Edits to a minibinder against a bacterial MqsA family antitoxin

The target is a bacterial type II toxin-antitoxin system MqsA family antitoxin.

Target sequence: MSDTSQICPICGGKKTKGKTTLSADLGSGVVVVREVEATICSQCGEEWIDDATARKLEDIVNDARVRQLQVEVAAMK

Starting binder sequence: SKYKEKVKETLKEAAEILREQGYKDAAELVEEFAERVDEGETKQEILLEFIQQAKKLSFREQTEVKKFLTEIREAMND

All structures and binding outcomes described here are computed predictions, and none comes from an experiment.

Mutant 1. The edit is T10V, in binder helix 1, where the threonine has no lasting contact with the target. The mutant scores level with the reference, which at this point is the starting design. Valine is just as uninvolved in the interface, and the edit is not kept.

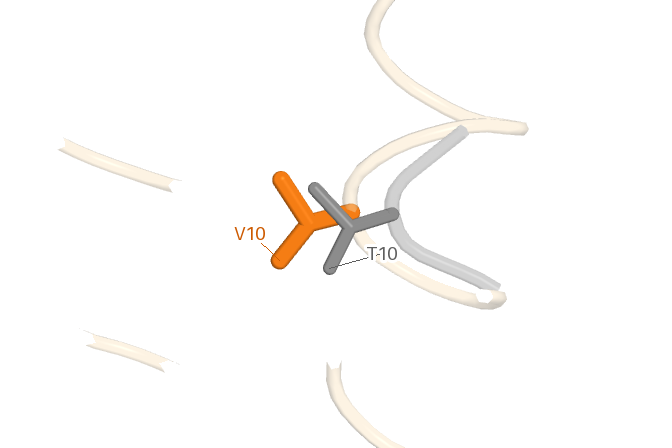
T10V, with no target residue near enough to draw; close-ups show the old side chain in gray, the new one in orange and target residues in blue. These views use one predicted model apiece and draw its polar contacts as dashes; the discussion ignores those that don't recur across predictions.

Mutant 2. I51A shortens a helix 3 side chain that rests against target I10 and E46. It scores above the reference and replaces it. Alanine only grazes those two residues, while binder K66 now lies against E46. The branched isoleucine may have been crowding the glutamate, and removing it could let the lysine settle closer to its charged partner.

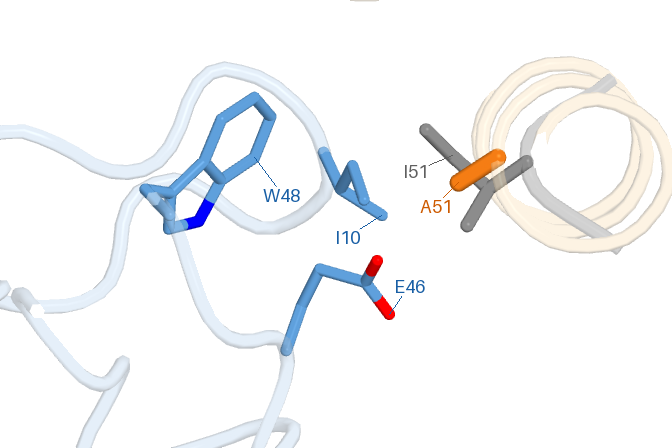
I51A beside target I10, E46 and W48.

Mutant 3. L48I and T70M are made together. Binder L48, in helix 3, leans on target I10, and T70, in helix 4, just brushes target P9. The pair scores on a par with the reference and is dropped. Methionine makes fuller contact with P9, but isoleucine draws back from I10. Binder Q44 also loses target C11, and binder T63 loses target D51. Gains and losses may cancel.

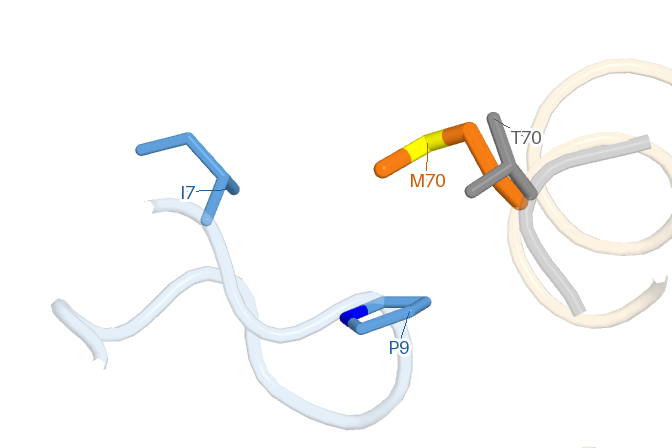
T70M near target I7 and P9.

Mutant 4. The edits are Q44M, E64N and K67Y. Binder Q44 touches target C11, E64 sits near the like charge of target D51, and K67 forms a salt bridge with that same aspartate. This mutant scores below the reference. M44 covers target I10 and C11, N64 hardly reaches D51, and Y67 lies against target D3. Binder R60 gains contact with target A54, while T63 meets target D50 and hydrogen bonds to the backbone of target I49. The lost salt bridge plausibly outweighs these additions, though no edit is isolated.

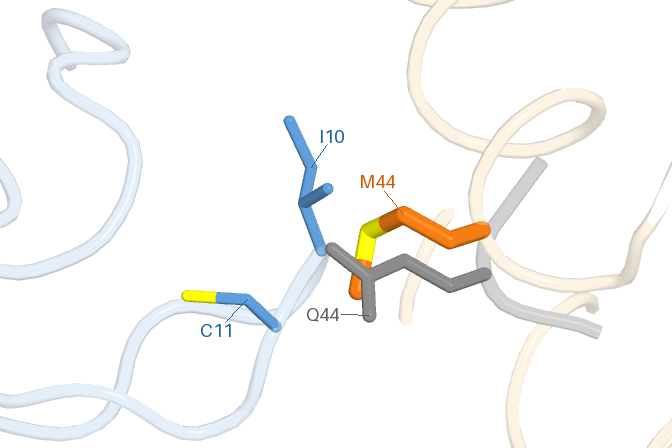
Q44M beside target I10 and C11.

Mutant 5. E64Q alone changes the helix 4 glutamate that lies near target D51. The result scores above the reference and is carried forward. Q64 hydrogen bonds to D51, and binder K67 is still in place. An amide of the same length probably helps by exchanging repulsion between two acids for a favorable polar contact.

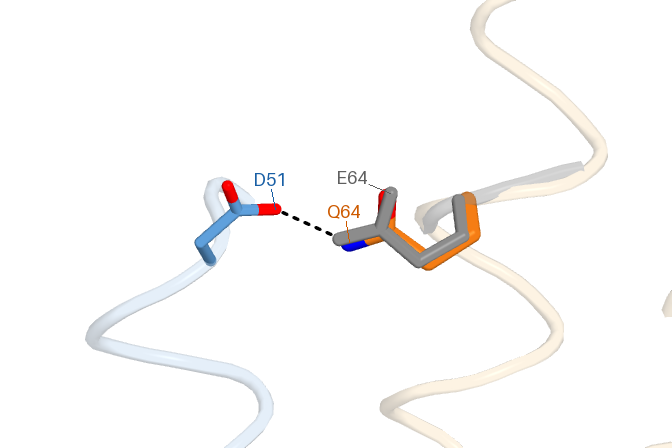
E64Q facing target D51.

Mutant 6. L69F and T70N alter neighbors in helix 4. The leucine nestles among target P9, I10 and W48, and the threonine skims P9. The mutant scores neither above nor below the reference, which stands. Both new residues repeat the old contacts, and binder R73 loses a hydrogen bond to the backbone of target I10. This nonpolar patch seems to accept a ring without any evident reward.

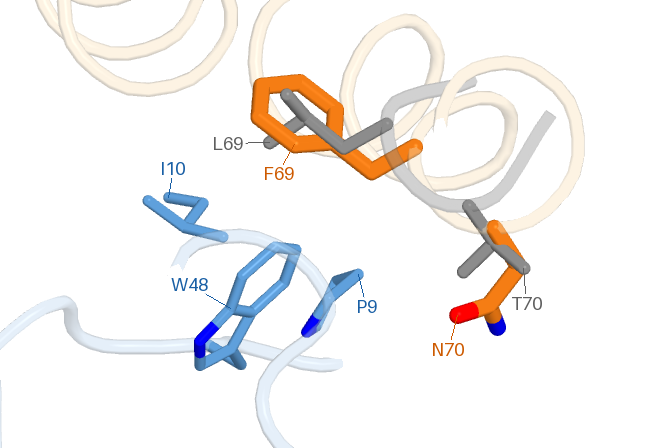
L69F and T70N with target P9, I10 and W48.

Mutant 7. R36K, in helix 2, is paired with T70D. The arginine has no regular partner on the target, and the threonine is only marginally in touch with target P9. Together they score above the reference, and both are kept. K36 stays out of the interface and D70 rests against P9, but binder R73 loses its hydrogen bonds to the backbone of target P9 and I10. These contacts do not clearly explain the gain, and neither edit can take the credit alone.

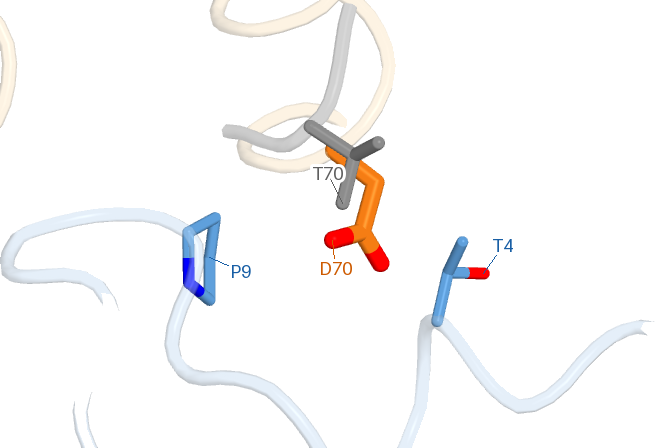
T70D near target T4 and P9.

Mutant 8. F59L replaces the helix 4 phenylalanine that spans target L22, A24, L57 and V61. It scores far below the reference. Of those four residues, leucine reaches only L57, and a new backbone hydrogen bond between binder R60 and target E58 does not make up the difference. The broad ring appears necessary to fill this hydrophobic site between a target strand and helix.

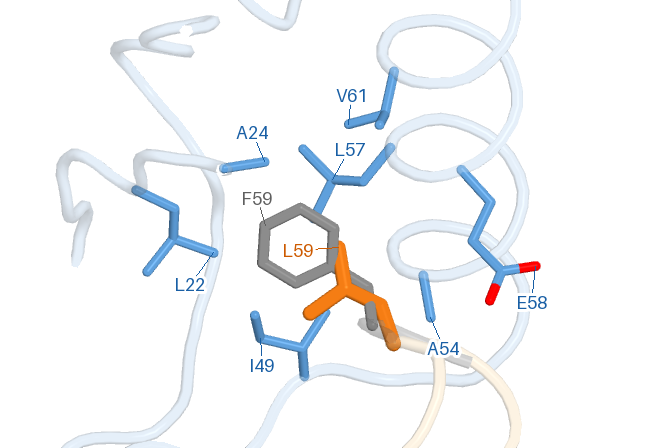
F59L among target L22, A24, I49, A54, L57, E58 and V61.

Mutant 9. A34V enlarges a helix 2 residue that makes no persistent contact with the target. The mutant scores about even with the reference and is set aside. Valine finds no partner either. The backbone hydrogen bond between binder R60 and target E58 appears here too, without apparent benefit.

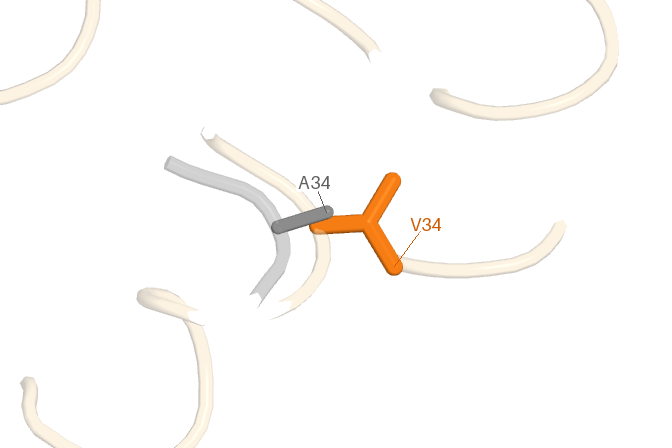
A34V, with no target residue within drawing range.

Mutant 10. T63I and K66F both fall in helix 4. T63 lies against target D51. K66 rests on target E46 and W48, forms a salt bridge with E46 and hydrogen bonds to the backbone of target E47. The double mutant scores far below the reference. No reliable binding arrangement is predicted, so new contacts cannot be read. Phenylalanine can make neither of the lysine's polar bonds, and isoleucine puts a larger nonpolar group beside an acid. Either could be responsible.

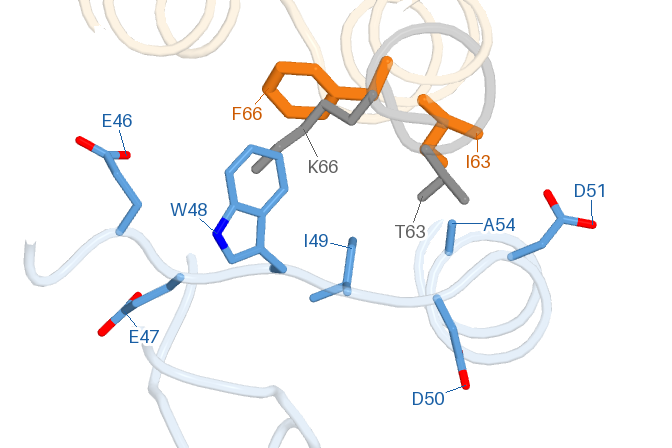
T63I and K66F with target E46, E47, W48, I49, D50, D51 and A54.

Mutant 11. K55L, F59Y and Q64D are combined. Binder K55, in helix 3, has a salt bridge to target E46, F59 fills the site formed by target L22, A24, L57 and V61, and Q64 hydrogen bonds to target D51. Again the mutant scores far below the reference, and its placement on the target is too uncertain to describe. Each edit is a plausible cause: leucine removes a charge pair, tyrosine brings a hydroxyl to a nonpolar site, and aspartate returns an acid to the vicinity of D51.

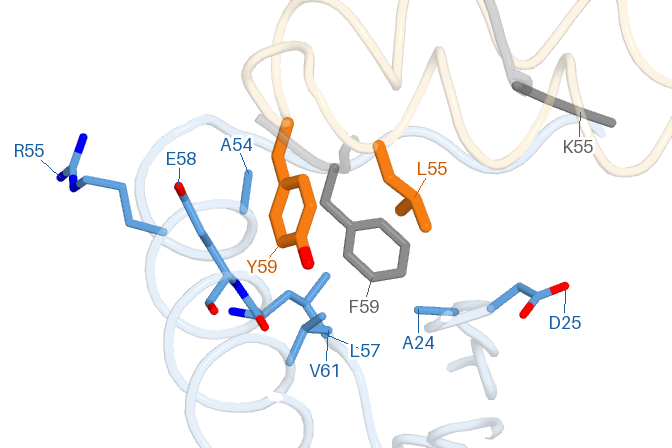
F59Y and K55L with target A24, D25, A54, R55, L57, E58 and V61.

Mutant 12. Q44K puts a positive charge in helix 3, where the glutamine now touches both target I10 and C11. It scores much the same as the reference and is not adopted. Lysine barely reaches either residue, which suggests that this contact contributes little.

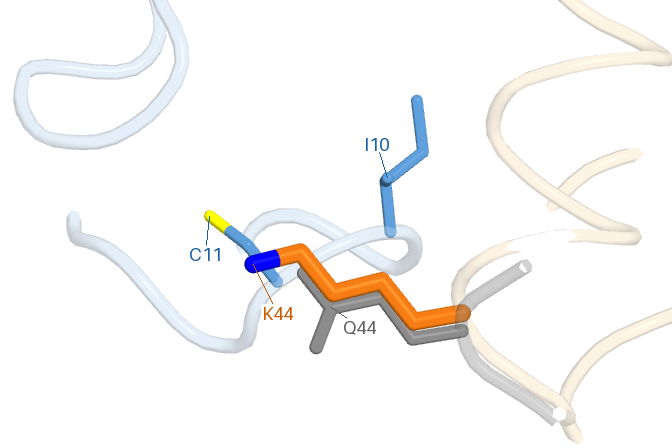
Q44K beside target I10 and C11.

Mutant 13. Q44R replaces the same glutamine, next to target I10 and C11, with arginine. The reference and the mutant score alike, so Q44 stays. Arginine holds on to C11 but not I10. The position seems tolerant of different long polar side chains.

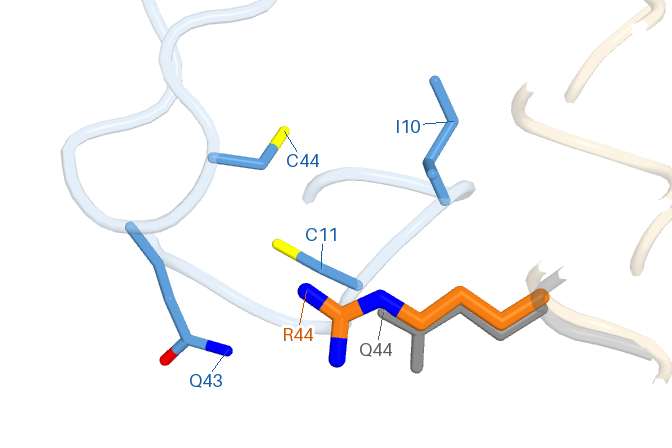
Q44R with target I10, C11, Q43 and C44.

Mutant 14. T63M lengthens the helix 4 residue that lies against target D51. This single edit scores far below the reference. Methionine still touches D51, but binder Q64 loses its hydrogen bond and K67 its salt bridge to that aspartate. Binder Q44 also leaves target C11, while the backbone bond between binder R60 and target E58 appears. The bulkier side chain probably displaces its neighbors from D51. Poor tolerance of bulk here would also fit mutant 10.

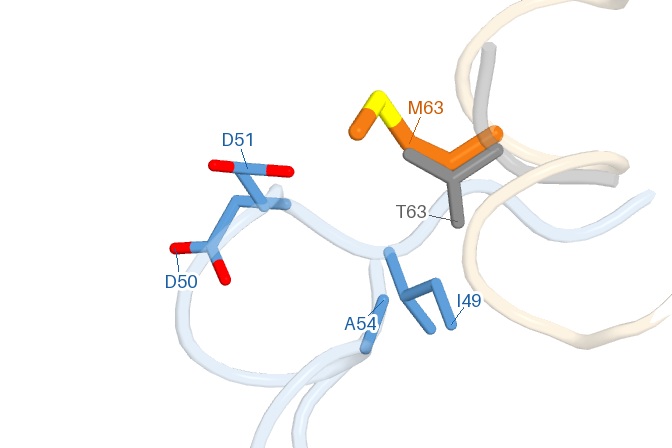
T63M near target I49, D50, D51 and A54.

Mutant 15. K66R swaps one base for another at the residue that engages target E46, W48 and the backbone of E47. The mutant scores below the reference. Arginine keeps the salt bridge, the hydrogen bond and the W48 contact, but no longer lies snugly against E46. Binder D70 loses target P9, although R73 regains its bond to the P9 backbone. Binder R60 bonds through the backbone to target E58 and moves clear of the like charge of target R55. Charge alone seems insufficient at position 66, where the slimmer lysine may fit better.

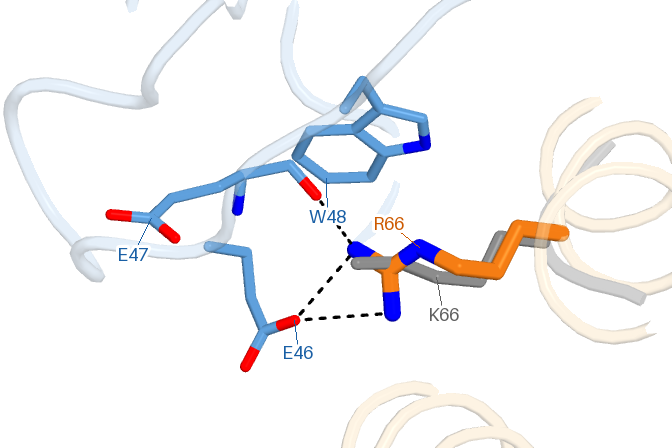
K66R with target E46, E47 and W48.

Mutant 16. A34V returns, now with L48T and E61N. Binder L48 leans on target I10, while A34 and the helix 4 residue E61 have no consistent target contact. The combination scores above the reference, and all three edits are carried forward. T48 only grazes I10, and V34 and N61 stay out of contact, so the contacts leave the gain unexplained. A34V made no difference alone, which hints at the other edits or their combination. Removing an acid near a target rich in acids is one possibility.

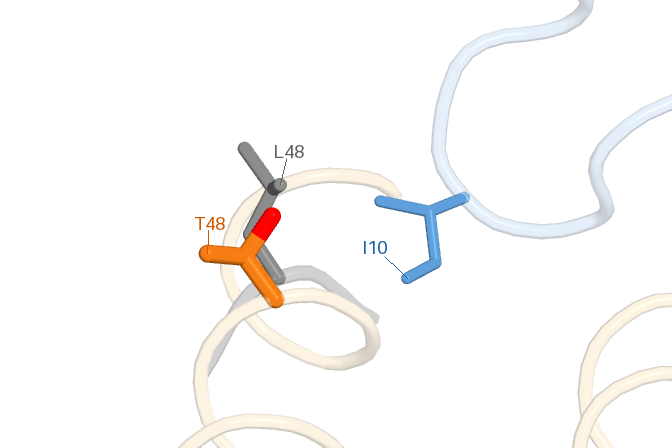
L48T beside target I10.

Mutant 17. The edits are T10V, R73H and D78S. Binder R73, in helix 4, rests on target P9 and hydrogen bonds to its backbone, whereas T10 and the terminal D78 have no stable partners on the target. The mutant scores level with the reference and is not kept. Histidine preserves both interactions with P9, and the other two positions remain uninvolved.

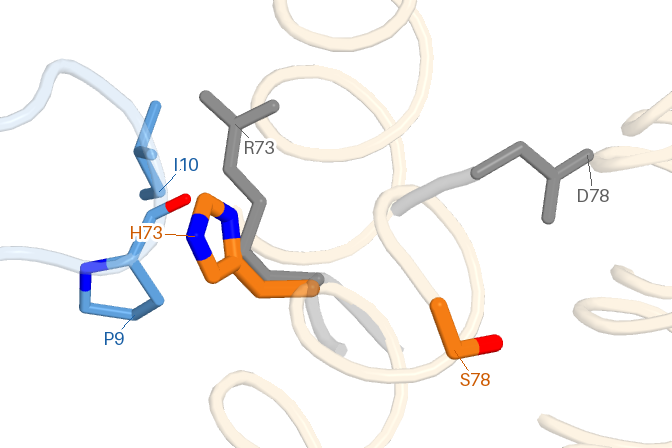
R73H and D78S, with target P9 and I10.

Mutant 18. R73H is made alone, at the arginine that touches target P9 and bonds to its backbone. It scores no differently from the reference, which is retained. Histidine again supplies both contacts, so arginine's length and firm positive charge appear dispensable.

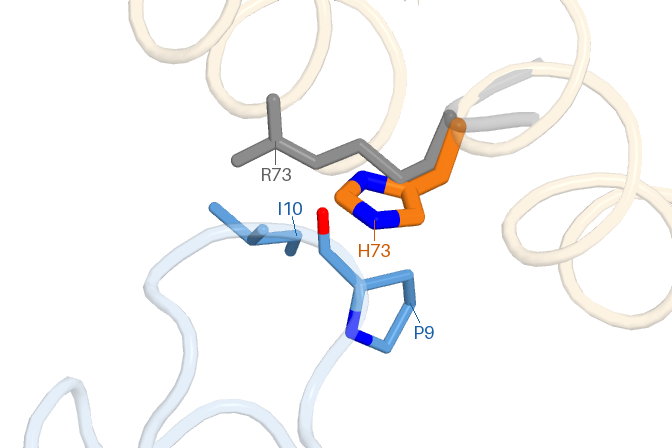
R73H beside target P9 and I10.

Mutant 19. E71D shortens a helix 4 acid that has no sustained contact with the target. The mutant scores on a par with the reference and is dropped. Aspartate keeps the charge and likewise stays out of the interface.

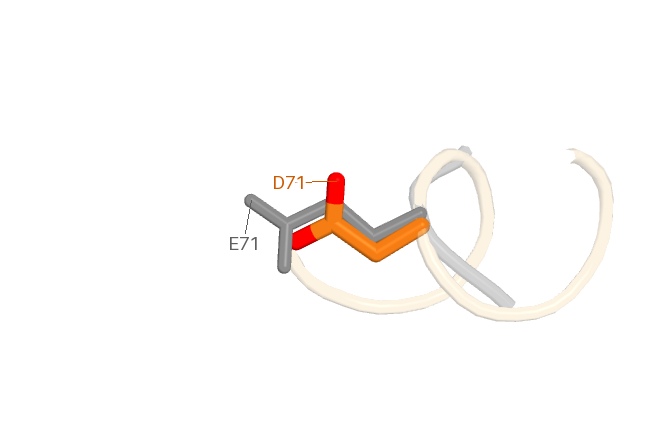
E71D, with no target residue close enough to show.

The best design overall is mutant 16, which carries A34V, R36K, L48T, I51A, E61N, E64Q and T70D. It scores far above the starting design, and its interface is predicted with confidence.

Final binder sequence: SKYKEKVKETLKEAAEILREQGYKDAAELVEEFVEKVDEGETKQEILTEFAQQAKKLSFRNQTQVKKFLDEIREAMND

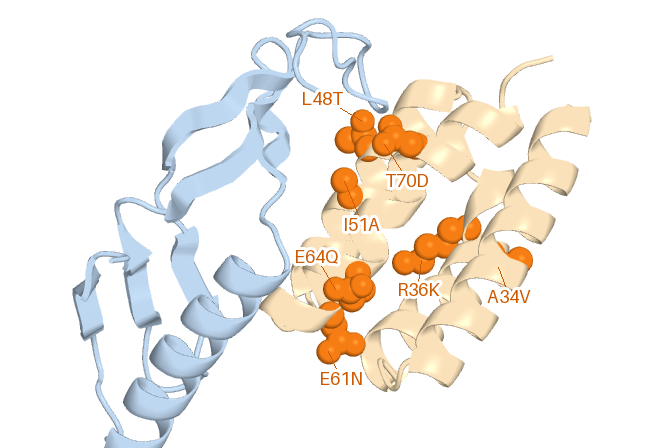
The whole final complex, with the target in pale blue, the binder in pale orange and side chains that differ from the start as orange spheres.

For this target, the predictions favor an interface carried mainly by binder helix 4. Position 59 calls for phenylalanine, which in the final model covers target L22, A24, A54, L57 and V61. Position 66 does best with lysine, which engages target E46, W48 and the E47 backbone. Binder K55 adds a second salt bridge to E46, and a small residue at 51 is favored nearby. Target D51 is best met by a neutral amide at 64 and a lysine at 67, with a compact threonine at 63, although K55 and K67 are never changed in isolation.

The contacts around target P9, I10 and C11 look more forgiving. Binder L47 and L69 supply nonpolar cover, position 44 accepts glutamine, lysine or arginine, and position 73 accepts arginine or histidine. The predictions argue against shrinking the ring at 59, adding bulk at 63, replacing the lysine at 66, or placing an acid at 64 beside target D51.